# Fitting a nanobody to a charged helix of GreA

A helix crowded with glutamates and arginines is an awkward surface to bind. Its charged groups are comfortable in water, so a binder that covers them must replace the hydrogen bonds they lose while finding nonpolar surface to bury between them. That is the problem posed by this site on the bacterial transcription elongation factor GreA.

The target sequence: MMQDKYFVTKDGLKNLKKELKRLKENEKPQAIERVKKAREMGYLDDNPEYEAAREEQSLVEGRIEELEDVIANAKIVEEQKEIKGVISIGSKVKVEIDGKRNVFTIVGSVEADPALGKISHESPVGQALLGLKAGDTIKVKLPGGEFKYKILEIV

The starting nanobody, of 122 residues: QVQLVESGGGMVQPGGSLRLSCAASGFTFSNFGMSWVRRAPGKGPEWVSTIRPNAANTYYADSVKGRFTISRDNAKNTLYLQMNSLKPEDTALYYCARLSFLDYGLLKPTHWGQGTQVTVSS

A model of the two together, with the target as the first chain:
Amino acid sequence: MMQDKYFVTKDGLKNLKKELKRLKENEKPQAIERVKKAREMGYLDDNPEYEAAREEQSLVEGRIEELEDVIANAKIVEEQKEIKGVISIGSKVKVEIDGKRNVFTIVGSVEADPALGKISHESPVGQALLGLKAGDTIKVKLPGGEFKYKILEIV
Amino acid sequence: QVQLVESGGGMVQPGGSLRLSCAASGFTFSNFGMSWVRRAPGKGPEWVSTIRPNAANTYYADSVKGRFTISRDNAKNTLYLQMNSLKPEDTALYYCARLSFLDYGLLKPTHWGQGTQVTVSS
């Protein structure tokens, strides 16, 4: 279950603030204007354009609300300290899992995207990898079993 | 703080009905799409149904189409799932979820309730 605490990189937060500004300055005014125009042209009780415009406004306002919450409650995860050869937040690592090679990048929780190999530093895998170096082997307990990770290279 | 509290689960015979509720607080409920997701024993989460902020726009997984109806009351900040013609395969922990706009290309739940158990058995 998601909590109201979000972990982002410095660049991630900057991008979220930029998106919030764009939504407030461009998207929201356009959505409000669309609702106004649809209301002025509506018929009786059946006004599909008005309903569509109202939905768009709600979606824009919801995105603004979500971004404001994330930005207000974000915790900056420090960029990788220069500790040569040790996995840290921001590290890109090549690993071998049960004989198959994979590449992961350790990121903040809001930036996580397992399909793209971006692993949250707070996840079981992320937590297990932090502090390791090339040549290390560790077992990670996950739903579905225990898996052996061998660190091949820290890029 | 976003809070989602599910209720209405229970034990029911095959063919029976249940109505799940989800009380929402800590955010502007009417501005967010909402979903029901379930987790059967030994399986990962399975999407069940989604409703957009406009209650007329609803979507269902093939496995529940025609049997389940998602609805919302924006004045009461409440999401509902009416489940009819229940089958043993519907046995699961059912979660209410608020959809997020942060991931490109796909709305994805980011806030979930504690879940309410639905058990369909003879």

Structures and outcomes here are computed, not measured, with each effect drawn from comparing predicted interfaces. Each mutant is made from and judged against the parent, the best design so far. Numbering runs sequentially along each chain rather than by an antibody scheme, and CDR1, CDR2 and CDR3 are the nanobody's binding loops.

## 1. T28S

True or false: T28S is predicted to bind less tightly than the starting design? True, so the parent stays. Serine keeps the hydroxyl of this CDR1 threonine and drops its methyl group. Neither design can be placed reliably on the target, so no contact explains the loss.

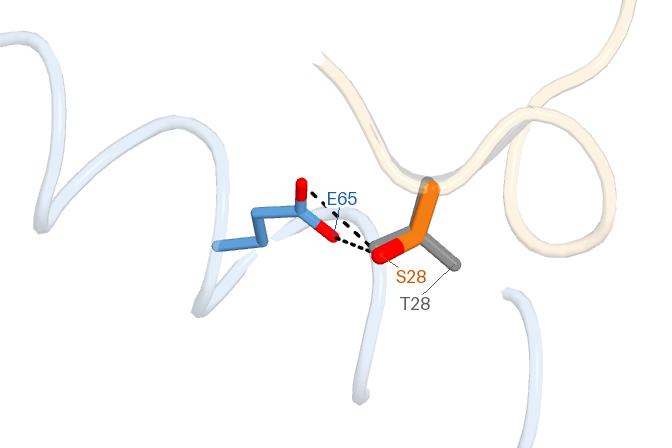
T28S near target E65, with the old binder laid onto the new pose, the old side chain gray, the new one orange and the target blue. The close-ups each come from a single predicted structure, whose polar contacts are dashed; the text follows the consensus of the predictions, so the two can differ.

## 2. N54I

Is N54I predicted to strengthen or weaken binding? To strengthen it, and this mutant becomes the parent. A credible binding pose now appears, in which I54 of CDR2 rests against target E55 and S58 and hydrogen-bonds to E55 through its backbone. Even glutamate has a nonpolar stem, and isoleucine probably covers such surface better than asparagine does.

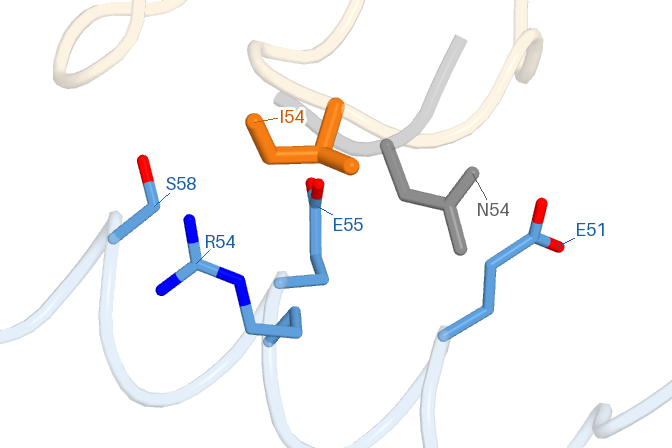
N54I with target E51, R54, E55 and S58.

## 3. F27H

Does F27H bind more tightly than the parent in the prediction? No, less tightly, and it is set aside. F27 in CDR1 only grazes target E65, yet with the smaller, more polar histidine the pose becomes uncertain. So faint a contact hardly explains this; the phenyl ring may instead support the loop's shape.

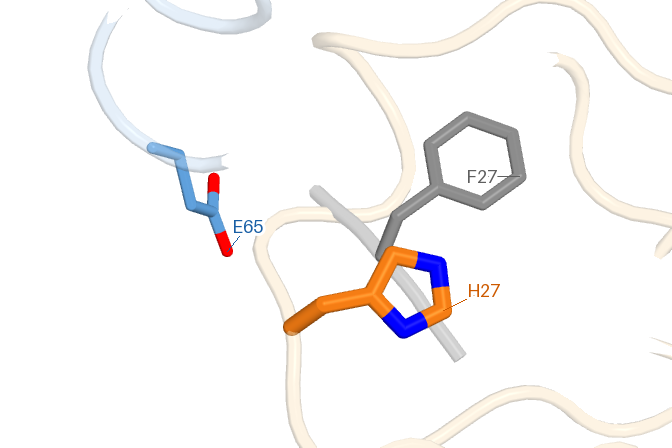
F27H beside target E65.

## 4. F101L

If we introduce F101L, what happens to predicted binding? It increases, and the mutation is carried forward. Both CDR3 side chains lie against target L59, G62 and R63, and both residues make a backbone hydrogen bond to E66. Leucine adds another from its backbone to R63. Glycine leaves a shallow hollow on a helix, and leucine may let the loop settle there more closely than a rigid ring allows.

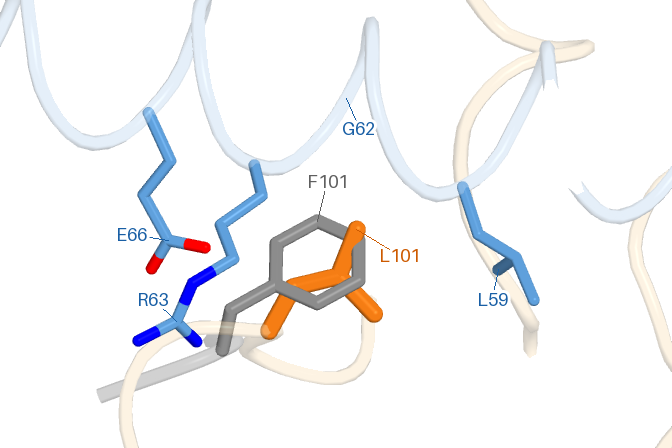
F101L with target L59, G62, R63 and E66.

## 5. F27L + N31T + R98H + Y104L

True or false: F27L + N31T + R98H + Y104L is expected to bind less tightly than the parent? True, by a wide margin, and it is discarded. In the parent, N31 hydrogen-bonds to target S58 and sits against E61 and G62. Binder F27 and R98 merely brush the target, and Y104 has no consistent partner. The mutant has no dependable pose. Losing N31 is a plausible cause, but the mutations cannot be separated here.

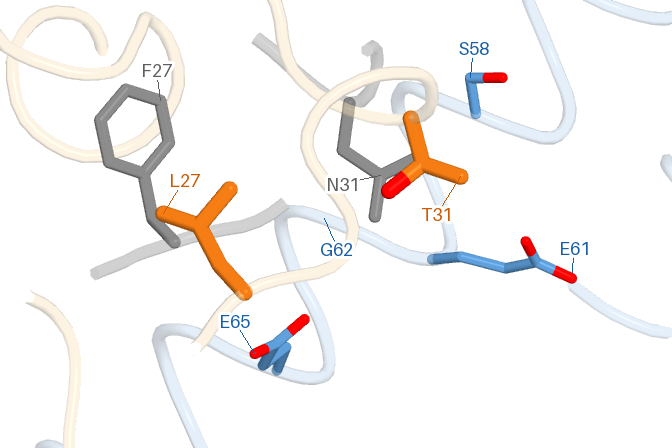
N31T and F27L with target S58, E61, G62 and E65.

## 6. R52K

Should we expect R52K to strengthen or weaken binding? It is predicted to weaken it, so arginine stays. R52 in CDR2 lies against target E55 and forms a salt bridge with it. Lysine still touches E55, but the bridge disappears and the pose moves. Positive charge alone seems insufficient: arginine's longer reach and flat guanidinium group probably meet this carboxylate better.

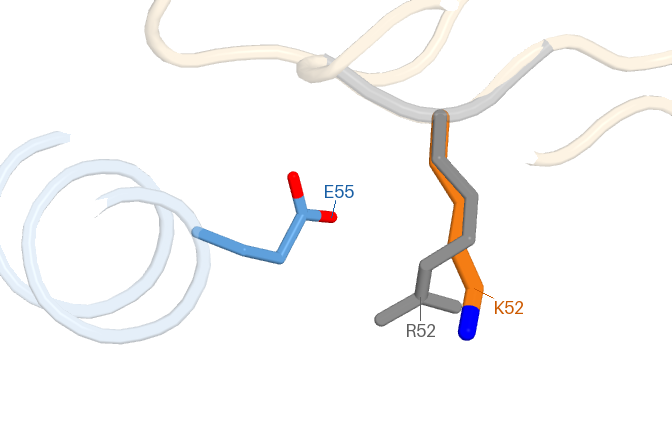
R52K beside target E55, with the old binder laid onto the new pose.

## 7. P53K

Is P53K modelled to bind more tightly than the parent? No, far less tightly, and proline is retained. P53 in CDR2 nestles against target E55 and L59, whereas the lysine mutant finds no convincing placement. A positive charge looks attractive beside a glutamate, but proline's compact ring likely both shapes the loop and fits a space unsuited to a long, charged chain.

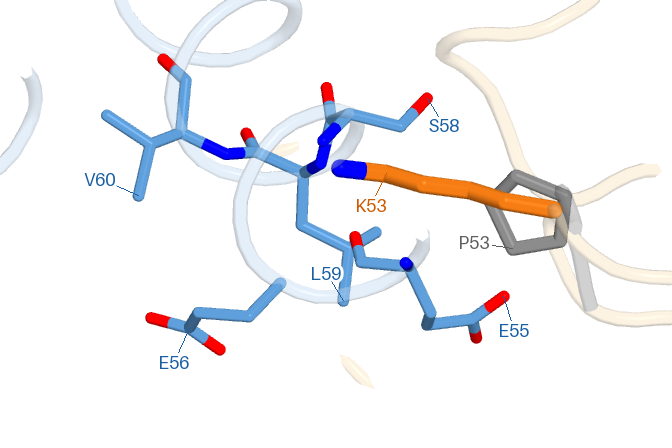
P53K laid onto the earlier design's pose, with target E55, E56, S58, L59 and V60.

## 8. L106T

What happens to computed binding when we introduce L106T? It increases, giving a new parent. Neither leucine nor threonine at this CDR3 position keeps in steady touch with the target, so contacts do not explain the gain. A smaller, more polar residue might favor a useful loop conformation.

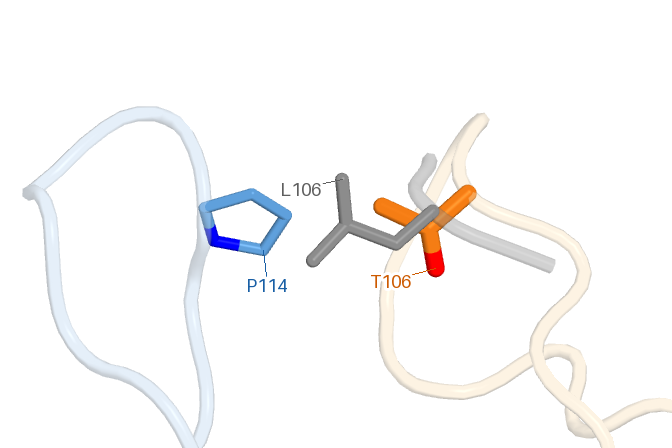
L106T and target P114, with the old binder laid onto the new pose.

## 9. D103L

True or false: D103L binds less tightly than the parent in the prediction? True, and the parent is unchanged. D103 in CDR3 has no regular target partner, while leucine reaches target V110. That hydrophobic pairing looks favorable and leaves the loss unexplained. An added contact does not guarantee a better interface overall.

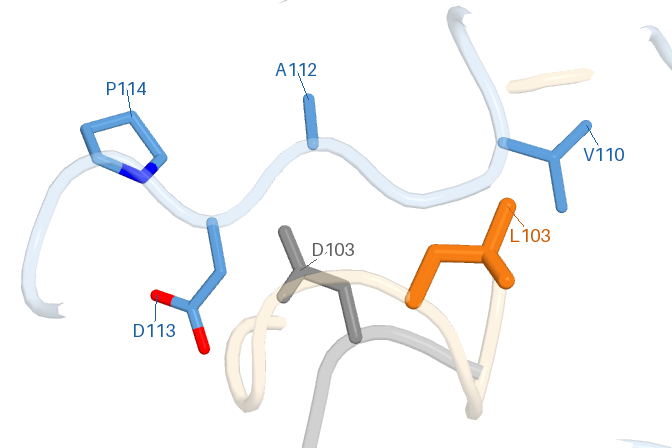
D103L with target V110, A112, D113 and P114.

## 10. N31T + A55H + K108L + P109Y

Does N31T + A55H + K108L + P109Y strengthen or weaken predicted binding? It weakens it greatly, and none of these mutations is kept. The parent's N31 hydrogen-bonds to target S58 and E65, and its A55 backbone bonds to target E55. Binder K108 and P109 make no lasting contact. The mutant's pose is unresolved. N31T again falls under suspicion, though again it does not act alone.

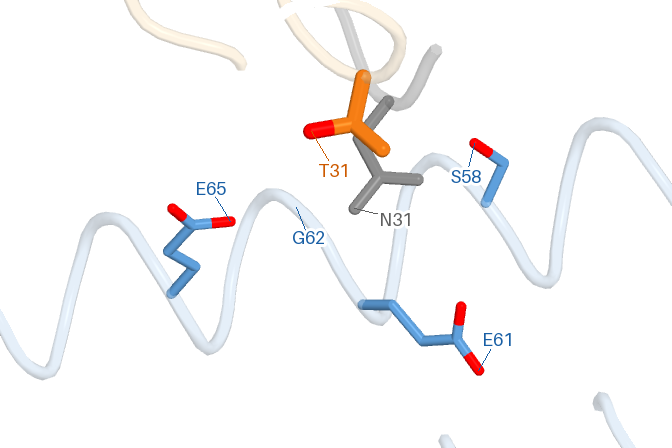
N31T with target S58, E61, G62 and E65.

## 11. I54N + L102G + D103E + T106L

Is I54N + L102G + D103E + T106L expected to bind more tightly than the parent? No, much less tightly, so the parent stands. Binder I54 covers target R54, E55 and S58, and binder L102 meets target E66 and L67; the other two positions lack steady contacts. The mutant has no reliable pose. It reverses two earlier gains and swaps a packing side chain for flexible glycine, so several losses may add up.

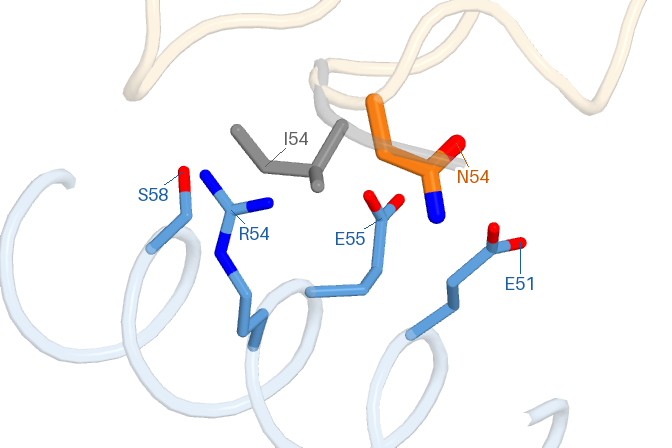
I54N laid onto the earlier design's pose, with target E51, R54, E55 and S58.

## 12. N31Q

Suppose we make N31Q: what happens to modelled binding? It drops sharply, and asparagine stays. N31 in CDR1 bonds to target S58 and E65 while lying over E61 and G62. Glutamine offers the same amide one carbon farther out, yet the binder no longer settles into a clear pose. The position appears to need an amide at a particular reach, which would also fit both mutants containing N31T.

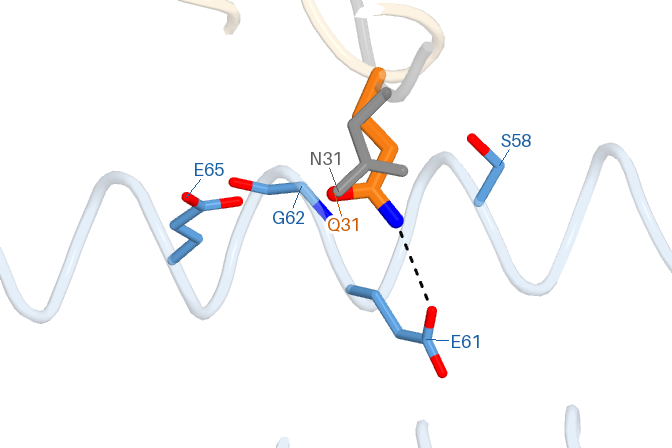
N31Q with target S58, E61, G62 and E65.

## 13. L101A

True or false: L101A is predicted to bind less tightly than the parent? False; predicted binding is roughly equal, and the parent keeps leucine. Alanine still meets target G62 and R63 and retains the backbone bond to E66. It loses target L59, and binder N31 loses its bond to S58, at little apparent cost. Backbone placement may matter more here than side-chain bulk.

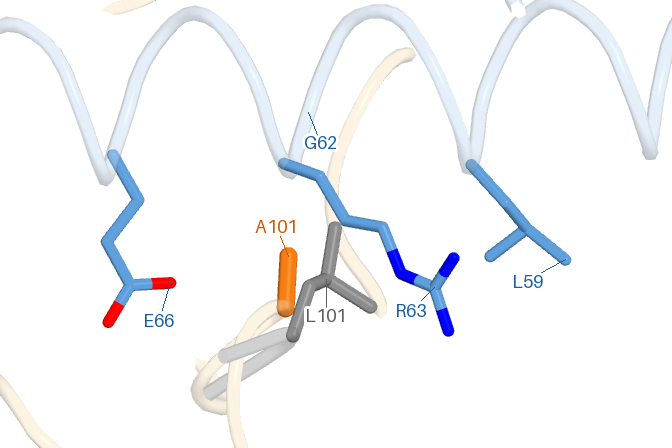
L101A with target L59, G62, R63 and E66.

## 14. L102I + D103L + Y104R + T110S

Is L102I + D103L + Y104R + T110S predicted to strengthen or weaken binding? To strengthen it, and all four mutations enter the parent. The pose shifts. Binder I102 keeps target E66 and L67 and adds V70 and V110, while binder L103 lies against target S109 and V110. Where Y104 bonds to target E19 and leans on R63 in the old parent, R104 forms a salt bridge with target D113 and bonds to the A112 backbone. Binder position 110 remains marginal.

CDR3 seems to gain by pairing nonpolar packing with a matched charge, but no single mutation can take the credit. D103L loses on its own, so its neighbors either change its effect or outweigh it.

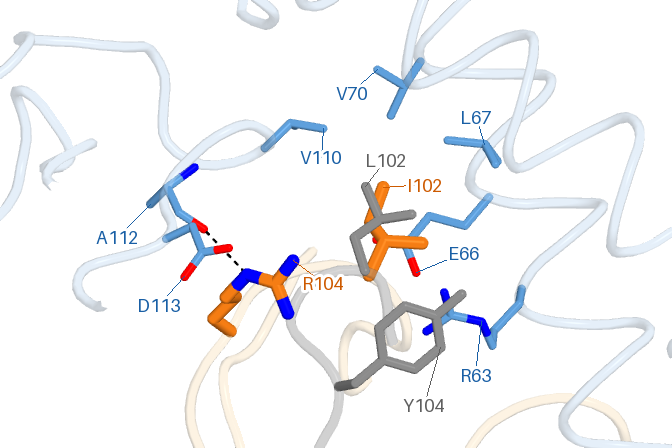
L102I and Y104R with target R63, E66, L67, V70, V110, A112 and D113.

## 15. S100N

Does S100N give tighter predicted binding than the parent? No, far weaker, and it is dropped. S100 in CDR3 hydrogen-bonds to target E66, which asparagine only skims. In the altered pose, binder I102 gains a backbone bond to E66 but leaves target V110, L103 leaves target S109, and R104 loses its bond to target A112. The larger side chain seems to dislodge the neighboring stretch of loop.

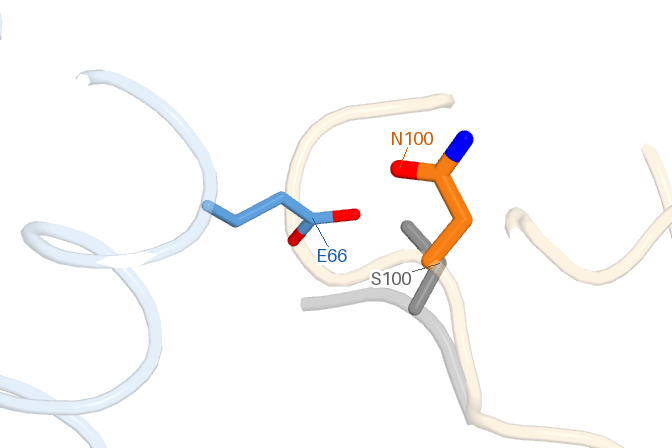
S100N beside target E66.

## 16. S100I

What does introducing S100I do to predicted binding? It lowers it steeply, so serine remains. Isoleucine presses against target R63 and E66 but has no hydroxyl to bond with E66. The binder moves: its R98 gains a salt bridge to E66 and its L107 reaches target L59, but F32 loses target E66 and L101 loses target G62 and R63. Together with S100N, this suggests a need for both small size and a hydrogen-bond donor.

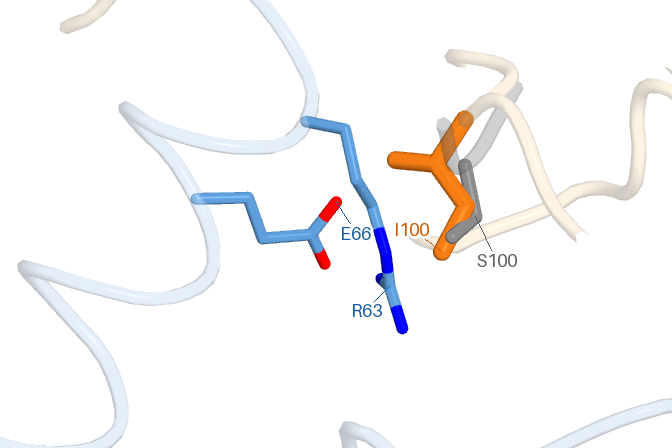
S100I with target R63 and E66, the old binder laid onto the new pose.

## 17. L103I

True or false: L103I is modelled to bind less tightly than the parent? False; the two come out about level, and leucine stays. Isoleucine holds target V110 but not S109, and binder R104 loses its bond to the target's A112 backbone. Either branched hydrophobic residue appears adequate in this loop.

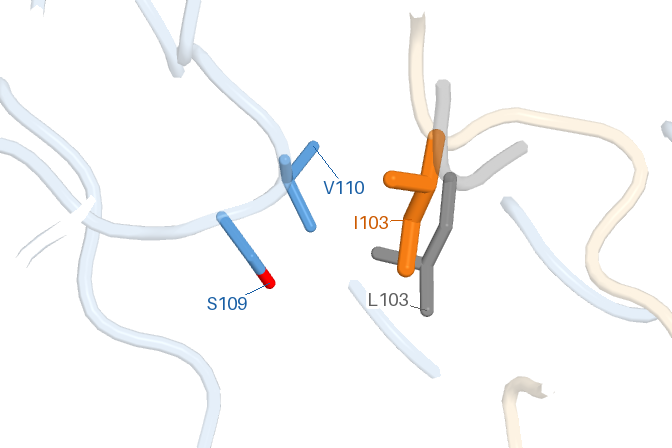
L103I with target S109 and V110.

## 18. P53L + R98A + S100D + L101G

Will P53L + R98A + S100D + L101G strengthen or weaken computed binding? It weakens it severely and is not adopted. In the parent, P53 rests on target E55 and L59, R98 grazes E66, S100 bonds to E66, and L101 covers L59, G62 and R63. The mutant cannot be placed with confidence. Aspartate may repel E66, while losing proline and gaining glycine may loosen two loops, but their shares are unknown.

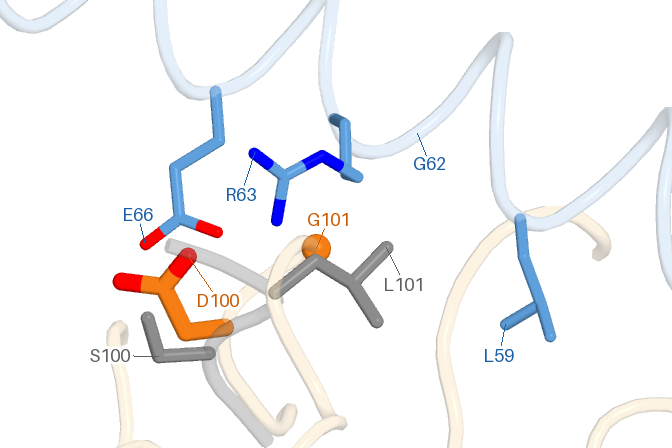
L101G and S100D laid onto the earlier design's pose, with target L59, G62, R63 and E66.

## What this target wants from a binder

The best design is mutant 14, which carries N54I + F101L + L102I + D103L + Y104R + L106T + T110S. It is predicted to bind far better than the starting nanobody, with moderate confidence in its modelled interface.

Its sequence: QVQLVESGGGMVQPGGSLRLSCAASGFTFSNFGMSWVRRAPGKGPEWVSTIRPIAANTYYADSVKGRFTISRDNAKNTLYLQMNSLKPEDTALYYCARLSLILRGTLKPSHWGQGTQVTVSS

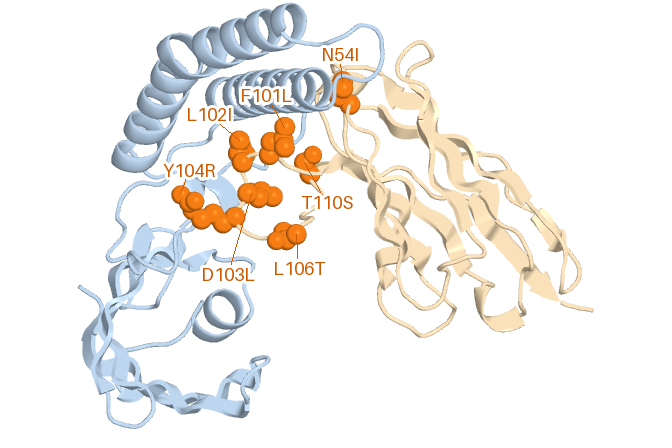
The final complex, with the target pale blue, the binder pale orange and side chains that differ from the start as orange spheres.

The predictions favor a binder that follows the charged helix with all three loops. Around target E55, they favor arginine at binder position 52 for the salt bridge, proline at 53 and hydrophobic isoleucine at 54. In CDR1, they prefer the short amide of N31 beside target S58, along with F27 and T28. In the final model T28 hydrogen-bonds to target E65, and binder F32 covers target G62, E65 and E66.

In CDR3, they favor the small hydroxyl of S100 facing target E66, then leucine or alanine at 101 over target G62. The best combination continues with branched hydrophobic residues at 102 and 103 against target V110, and arginine at 104 for target D113. Threonine is preferred to leucine at 106, for no evident contact reason.

The predictions argue against enlarging binder positions 31 and 100, putting lysine at 52 or 53, and assuming that a similar side chain is a safe one. On this acidic surface, reach and shape appear to matter as much as charge.